# Fitting a minibinder to a bacterial response regulator

The site on this bacterial two-component response regulator poses a mixed chemical problem. Leucine, isoleucine and valine side chains form a greasy patch across helices and a neighbouring loop, bordered by an asparagine, glutamates and an arginine. A binder has to cover the hydrocarbon while leaving those polar groups with either partners or water.

Target sequence: MKKILVADDEANIRLLLEEVLGEEGYQVTTVATGREALRRILKEQFDLLIFDIKMPEMNGLEVVEKIRELKKTTPVIICSAYKHLQDDYVVGTSDIAAYITKPVNLAELREKVKTVLDGGNPA

Starting minibinder, 65 residues: SVEVTDPRVREALRELREAAENGGRGFPQAKENAYVVMWTGSAEETKVLIEAIRFYAAEIERARQ

In silico complex, binder last:
Amino acid sequence: MKKILVADDEANIRLLLEEVLGEEGYQVTTVATGREALRRILKEQFDLLIFDIKMPEMNGLEVVEKIRELKKTTPVIICSAYKHLQDDYVVGTSDIAAYITKPVNLAELREKVKTVLDGGNPA
Amino acid sequence: SVEVTDPRVREALRELREAAENGGRGFPQAKENAYVVMWTGSAEETKVLIEAIRFYAAEIERARQ
């Protein structure tokens, strides 16, 4: 069973993503802050991380930077309303498995999550 | 104990109920519309929509048997 951590400061988004991804058979944990996300990542094993960028205390990209410094290679999907990050500031980084713009197309979410969790090149 | 005050949530609930009463015809679209409302709704009204989706999905499945 694959474990997913979702970090987003909006409770309705946490509820939505937990519902949709739970329907797909994943074990979903949600947190509201980047600091809590970091604490959980250091104490538990997750197969995928889904972060909002704008969160209290520590934004999602800062969490990625910190876990990579600690040699955690867990794939990260960024899910954010900020469209220009894909074009202006984070395009080309190899540290992020995918970017999804809010409001999320749920078919796209399901597909990207499955692709990342199924792993890289099977052949 | 949760009052639904958002007219978009009320409409989404109505669409889910109507689809269930119509043998499930239109339920996938009604569910998708409810998910769209959840992006901008309150946490409490989001819970109401999730519960309604689960309730009506079960009713549709029961009616098919």

None of these binders has been made or assayed, so every structure and binding effect is a prediction.

In the starting model, binder helix 2 lays Tyr35, Met38 and Trp39 around target Leu16. The backbones of binder Met38, Trp39 and loop residue Gly41 hydrogen-bond to target Asn12. Binder helix 3 runs along target Ala11, Leu15 and Glu19. Each round modifies the parent sequence, meaning the best design so far, and its replacements are carried forward only if they improve on it.

## Round 1: M38Y

The M38Y variant is predicted to lose a great deal of affinity. Binder Met38 rests against target Leu16, and with tyrosine there the complex cannot be modelled reliably. A rigid ring may not fit where the flexible thioether does.

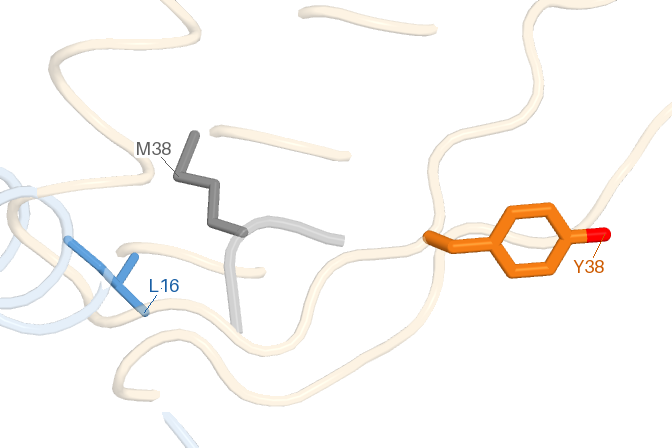
M38Y overlaid on the parent's pose near target Leu16, with the old side chain gray, the new one orange and the target residue blue. Here and below, any dashes link polar atoms that lie close in one sampled model; the description keeps to bonds found in a majority of the models.

## Round 2: A43F and I50M

The computed effect of A43F with I50M on binding is detrimental. In helix 3, binder Ala43 touches target Ala11, while binder Ile50 lies against target Leu15 and Glu19. The variant has no dependable placement, and either replacement could be responsible.

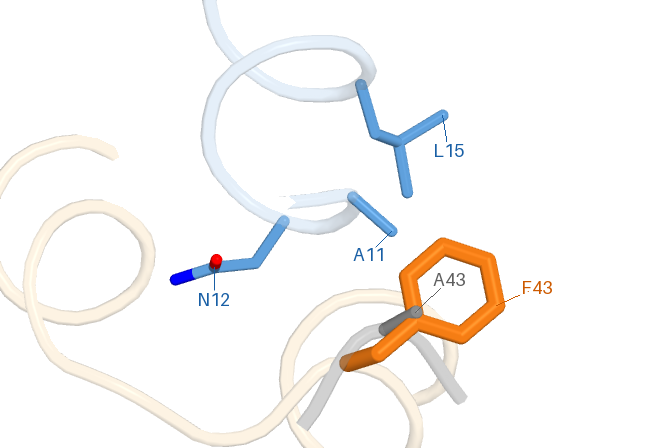
A43F beside target Ala11, Asn12 and Leu15.

## Round 3: W39Q and K47E

Following W39Q and K47E, predicted affinity rises sharply, and both enter the parent sequence. Binder Gln39 gives up tryptophan's contact with target Lys102 but still meets target Ile13, Leu16, Pro103 and Val104. It also adds a hydrogen bond to the backbone of that valine. A slim amide plausibly suits this junction of hydrocarbon and exposed main chain.

Binder Glu47 only grazes target Leu15, where lysine packed, and binder Ala43 leaves target Ala11. This round alone cannot apportion the gain.

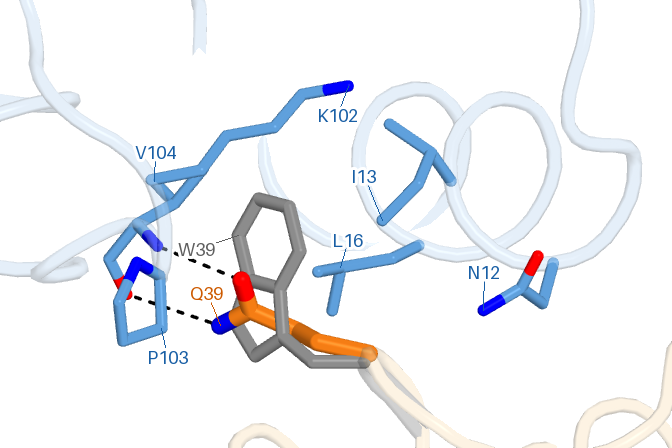
W39Q among target Asn12, Ile13, Leu16, Lys102, Pro103 and Val104.

## Round 4: Y35A

For Y35A, the prediction is a steep decline from the parent sequence. Binder Tyr35 covers target Leu16, Val20 and Leu106 and hydrogen-bonds to target Glu23, matching both the patch and its rim. Alanine has neither ring nor hydroxyl, which probably explains why no convincing bound arrangement emerges.

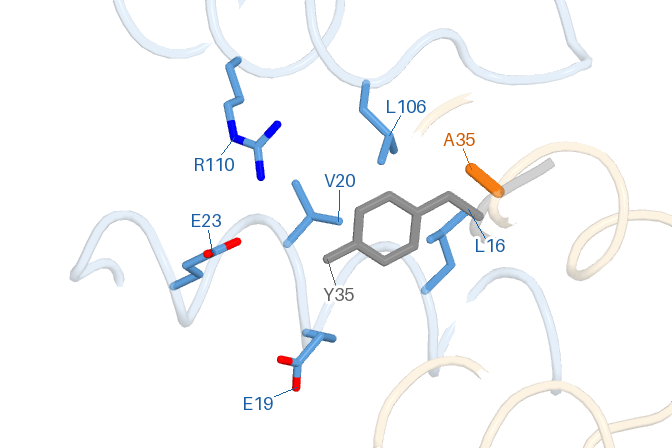
Y35A with target Leu16, Glu19, Val20, Glu23, Leu106 and Arg110.

## Round 5: Q39S and E47M

The variant carrying Q39S and E47M is expected to bind far more weakly, and its position on the target is uncertain. Serine may be too short to reproduce the packing of binder Gln39 or reach the backbone of target Val104. The simultaneous change beside target Leu15 prevents a firm assignment.

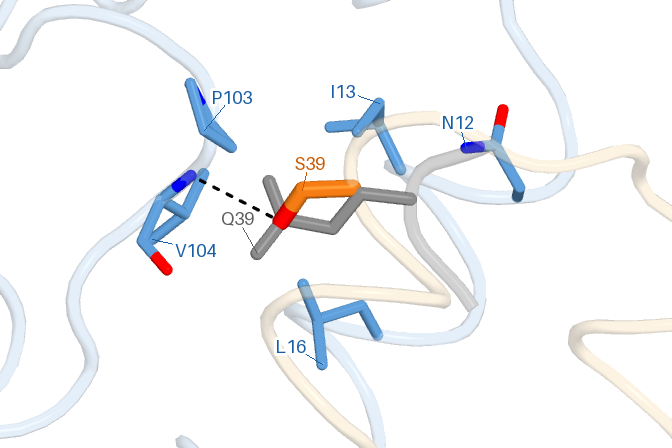
Q39S with target Asn12, Ile13, Leu16, Pro103 and Val104.

## Round 6: F55E

F55E has a favorable effect on modelled binding and joins the parent sequence. Neither side chain at this helix 3 position makes a lasting contact with the target, so the interface does not explain the gain. Glutamate may simply suit the binder's own surface better.

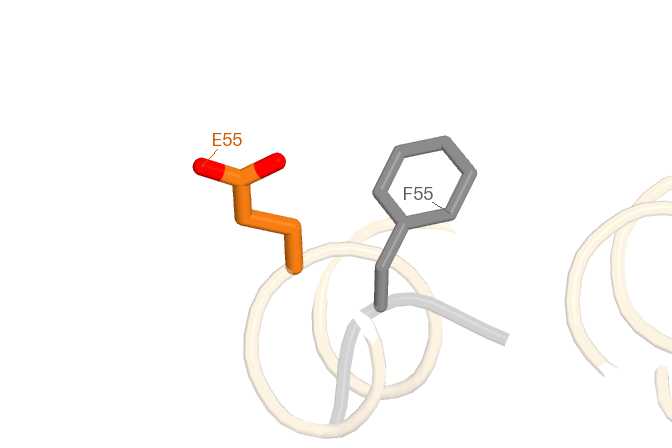
F55E, with no target residue close enough to draw.

## Round 7: Q39W and T46V

After Q39W and T46V, predicted affinity falls far below that of the parent sequence. Tryptophan removes the amide that bonds to target Val104, and valine removes the hydroxyl from binder Thr46, which sits against target Asn12 and Leu15. Both changes cost polarity, but there is no trustworthy complex to inspect and their effects cannot be separated here.

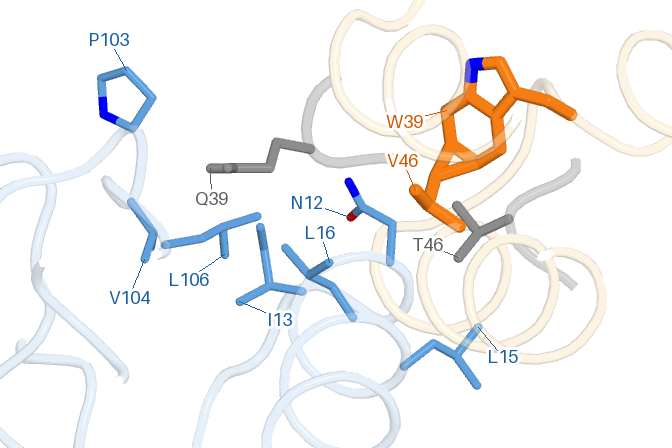
Q39W and T46V overlaid on the parent's pose, with target Asn12, Ile13, Leu15, Leu16, Pro103, Val104 and Leu106.

## Round 8: S42E

S42E registers as a decline in computed affinity. Binder Ser42, in the loop before helix 3, brushes target Asn12, whereas glutamate finds no regular partner. So faint a contact explains little; serine might instead help to cap the start of the helix.

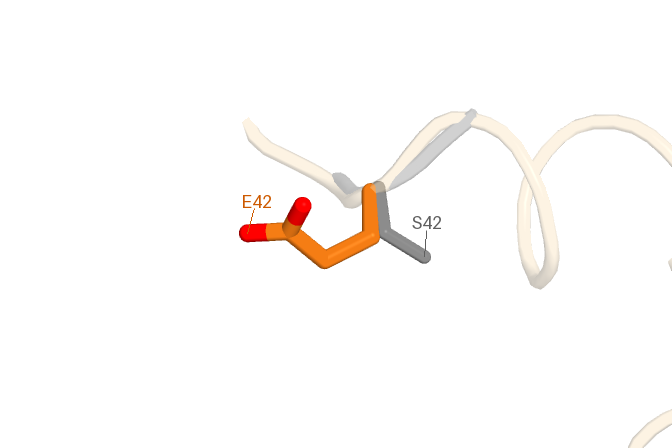
S42E, with no target residue near enough to show.

## Round 9: Q39W

On its own, Q39W is predicted to cost a large amount of affinity. Binder Trp39 touches more of the target than glutamine does, extending to target Leu17, Cys79, Lys102, Pro103 and Leu106, and binder Ala43 regains target Ala11. However, the hydrogen bond to the target Val104 backbone disappears.

This reversal isolates position 39 and supports a real role for glutamine in round 3. The indole's wider contact apparently fails to make up for its bulk, the missing bond, or both.

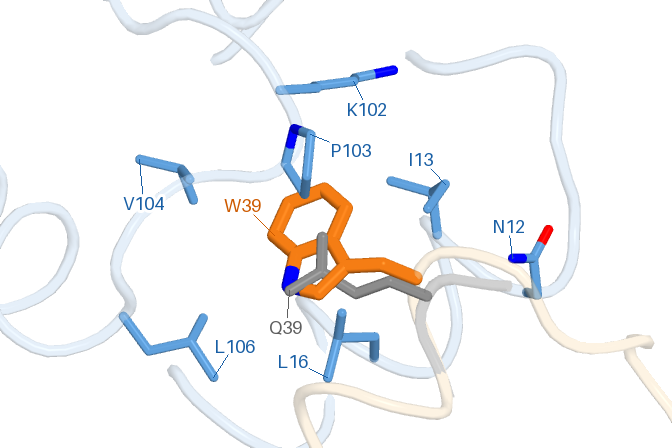
Q39W among target Asn12, Ile13, Leu16, Lys102, Pro103, Val104 and Leu106.

## Round 10: G41V

The modelled effect of G41V on binding is favorable, and the parent sequence takes it up. This binder loop residue keeps its backbone hydrogen bond to target Asn12, and binder Ala43 settles onto target Ala11. The valine side chain adds no contact itself, so it may act by restricting a loop that glycine leaves flexible.

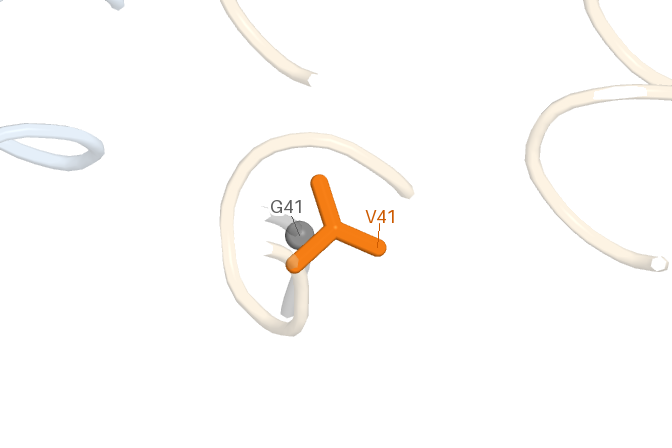
G41V, with no target residue within drawing range.

## Round 11: E47M and R54I

With E47M and R54I, predicted affinity decreases. Binder Met47 lies against target Leu15, as Glu47 does in the current parent, but binder Ile54 cannot replace arginine's salt bridge to target Glu19. The lost charge pair is the likelier cause, although the replacements are confounded.

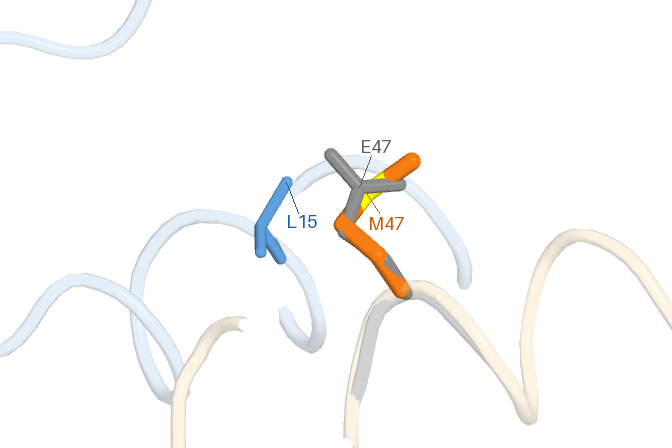
E47M beside target Leu15.

## Round 12: K31N and E47W

The prediction for K31N with E47W is a large drop in affinity. Binder Lys31, in helix 2, forms a salt bridge with target Glu23 that the shorter, neutral asparagine loses. Binder Trp47, despite its size, fails to stay against target Leu15. Either loss could matter.

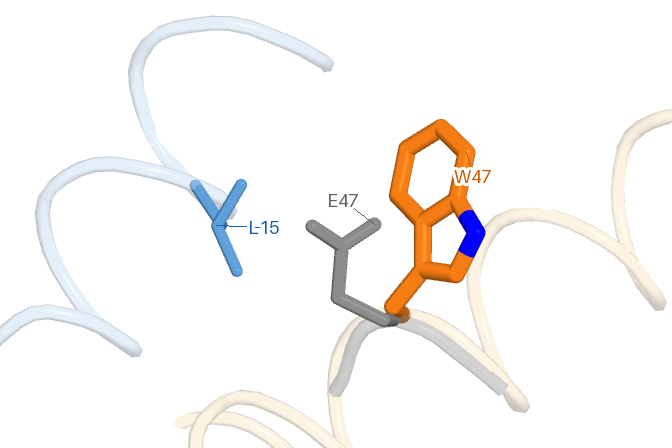
E47W with target Leu15.

## Round 13: Y35A

Made in the current parent sequence, the Y35A variant is again expected to lose much of its affinity. This time the contacts can be read. Binder Ala35 retains target Leu106 but loses target Leu16, Glu19 and Val20, along with the hydrogen bond to target Glu23. That supports tyrosine as an anchor, without separating the contributions of ring and hydroxyl.

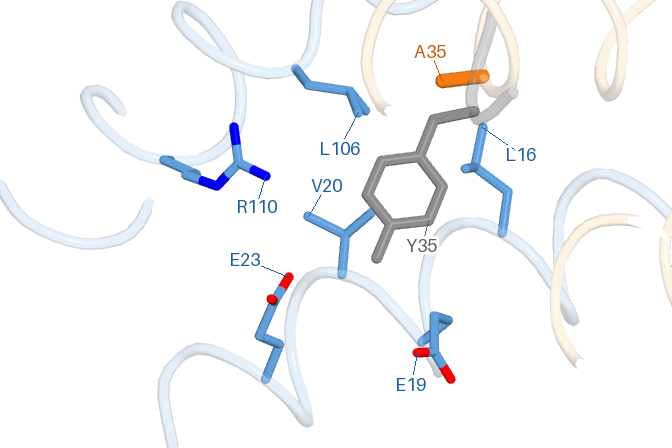
Y35A facing target Leu16, Glu19, Val20, Glu23, Leu106 and Arg110.

## Round 14: Q39M and S42T

Together, Q39M and S42T are about neutral for predicted binding, so the parent sequence stands. Binder Met39 contacts target Leu16, Val104 and Leu106 without glutamine's side-chain hydrogen bond, while binder Thr42 skims target Asn12 as serine does. Unless threonine is compensating, that bond is replaceable. The preference at binder position 39 may therefore be for a fairly long, unbranched, flexible side chain.

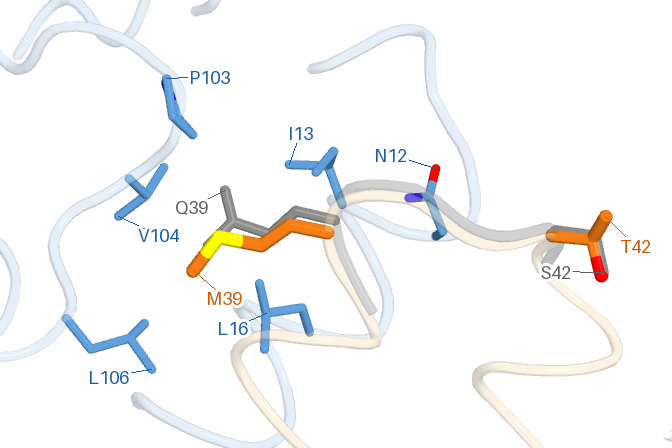
Q39M and S42T with target Asn12, Ile13, Leu16, Pro103, Val104 and Leu106.

## Round 15: R54I

Computed affinity decreases greatly after R54I alone. The short, nonpolar side chain loses touch with target Glu19, which points to the salt bridge as an important tether for binder helix 3. The milder decline in round 11 hints that binder Met47 offsets some of the damage.

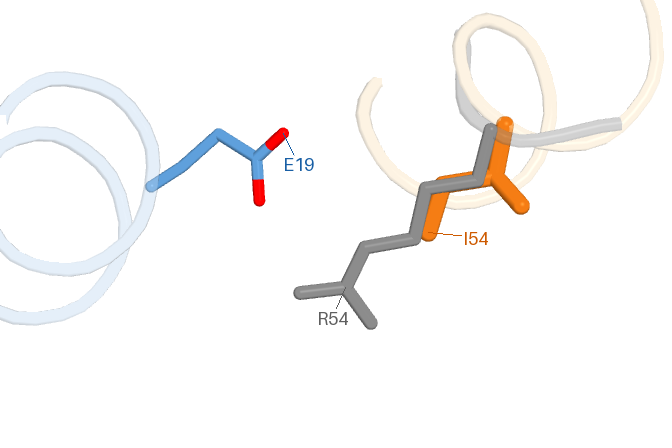
R54I opposite target Glu19.

## Round 16: R54P

R54P marks a severe predicted decline from the parent sequence. The salt bridge to target Glu19 is lost again. Proline, lacking a backbone NH, may also disturb binder helix 3, though the isoleucine result suggests that no such distortion is needed for a large loss.

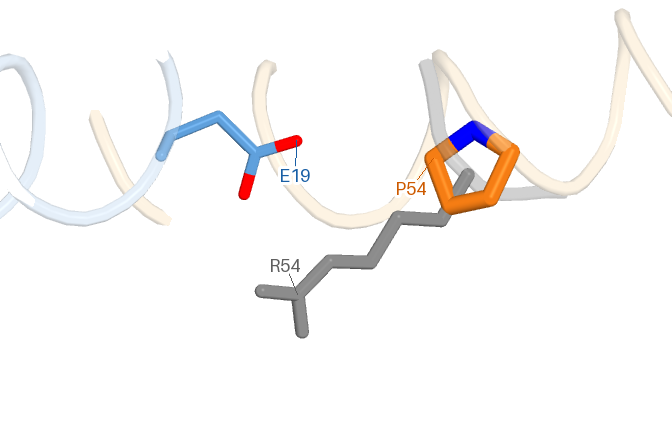
R54P opposite target Glu19.

## Round 17: A43R

The A43R variant is predicted to keep roughly the affinity of the parent sequence and is not carried forward. Binder Arg43 touches target Ala11 just as alanine does. The extra length and charge find no new partner and presumably extend into solvent.

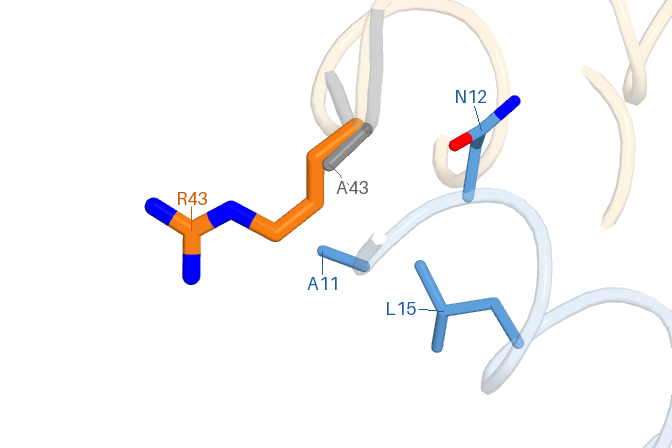
A43R near target Ala11, Asn12 and Leu15.

## Round 18: R54Y

R54Y is detrimental to modelled binding. Binder Tyr54 leans against target Glu19 and hydrogen-bonds to it, and the penalty is smaller than for isoleucine or proline. A neutral donor seems to recover part of what arginine's positive charge provides.

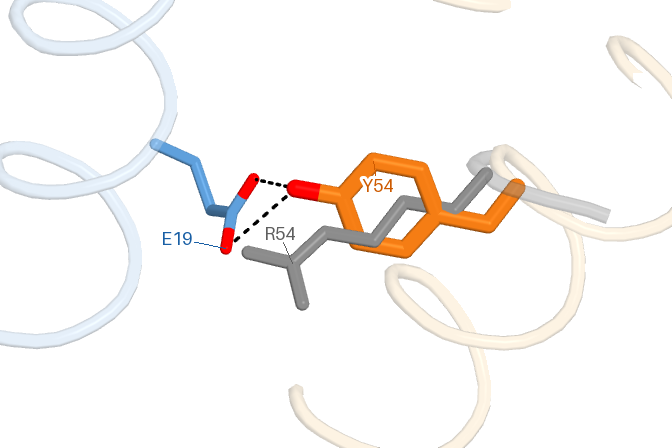
R54Y beside target Glu19.

## Round 19: E32P

Following E32P, expected affinity drops steeply relative to the parent sequence. Binder Glu32 forms a salt bridge with target Arg110, which proline abolishes, and added packing between binder Arg54 and target Glu19 does not rescue the design. Proline could also strain binder helix 2, so charge and backbone effects remain entangled.

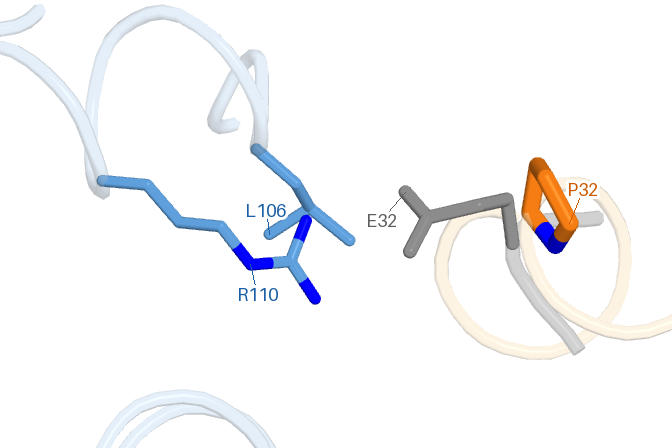
E32P with target Leu106 and Arg110.

## The design with W39Q, G41V, K47E and F55E

The best design overall is the parent sequence established in round 10. It is predicted to bind far better than the starting minibinder, and its interface is modelled with confidence.

Final sequence: SVEVTDPRVREALRELREAAENGGRGFPQAKENAYVVMQTVSAEETEVLIEAIREYAAEIERARQ

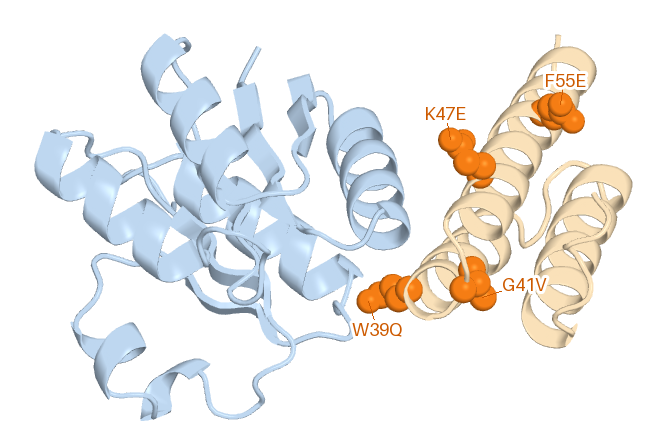
The whole final complex, with the target pale blue, the binder pale orange and the side chains that differ from the start as orange spheres.

## What this target wants

At the hydrophobic centre, the predictions favor binder Tyr35, which covers target Leu16, Val20 and Leu106 while bonding to target Glu23, and a flexible binder Met38. At binder position 39 they favor a slender side chain: glutamine reaches the target Val104 backbone, and methionine is tolerated alongside S42T.

At the rim they favor complementary charges, most clearly binder Arg54 against target Glu19. Binder Lys31 and Glu32 pair with target Glu23 and Arg110 respectively, although the evidence for each is less clean. Binder Thr46, Glu47 and Ile50 cover target Leu15, but none is varied alone, and binder position 43 accepts alanine or arginine. The models retain backbone hydrogen bonds to target Asn12, and they prefer binder Val41 and Glu55 even though neither side chain holds the target.

In the binder, the predictions argue against truncating Tyr35, putting large aromatics at 38 or 39, placing glutamate at 42, removing the positive charge at 54, or introducing proline at 32 or 54.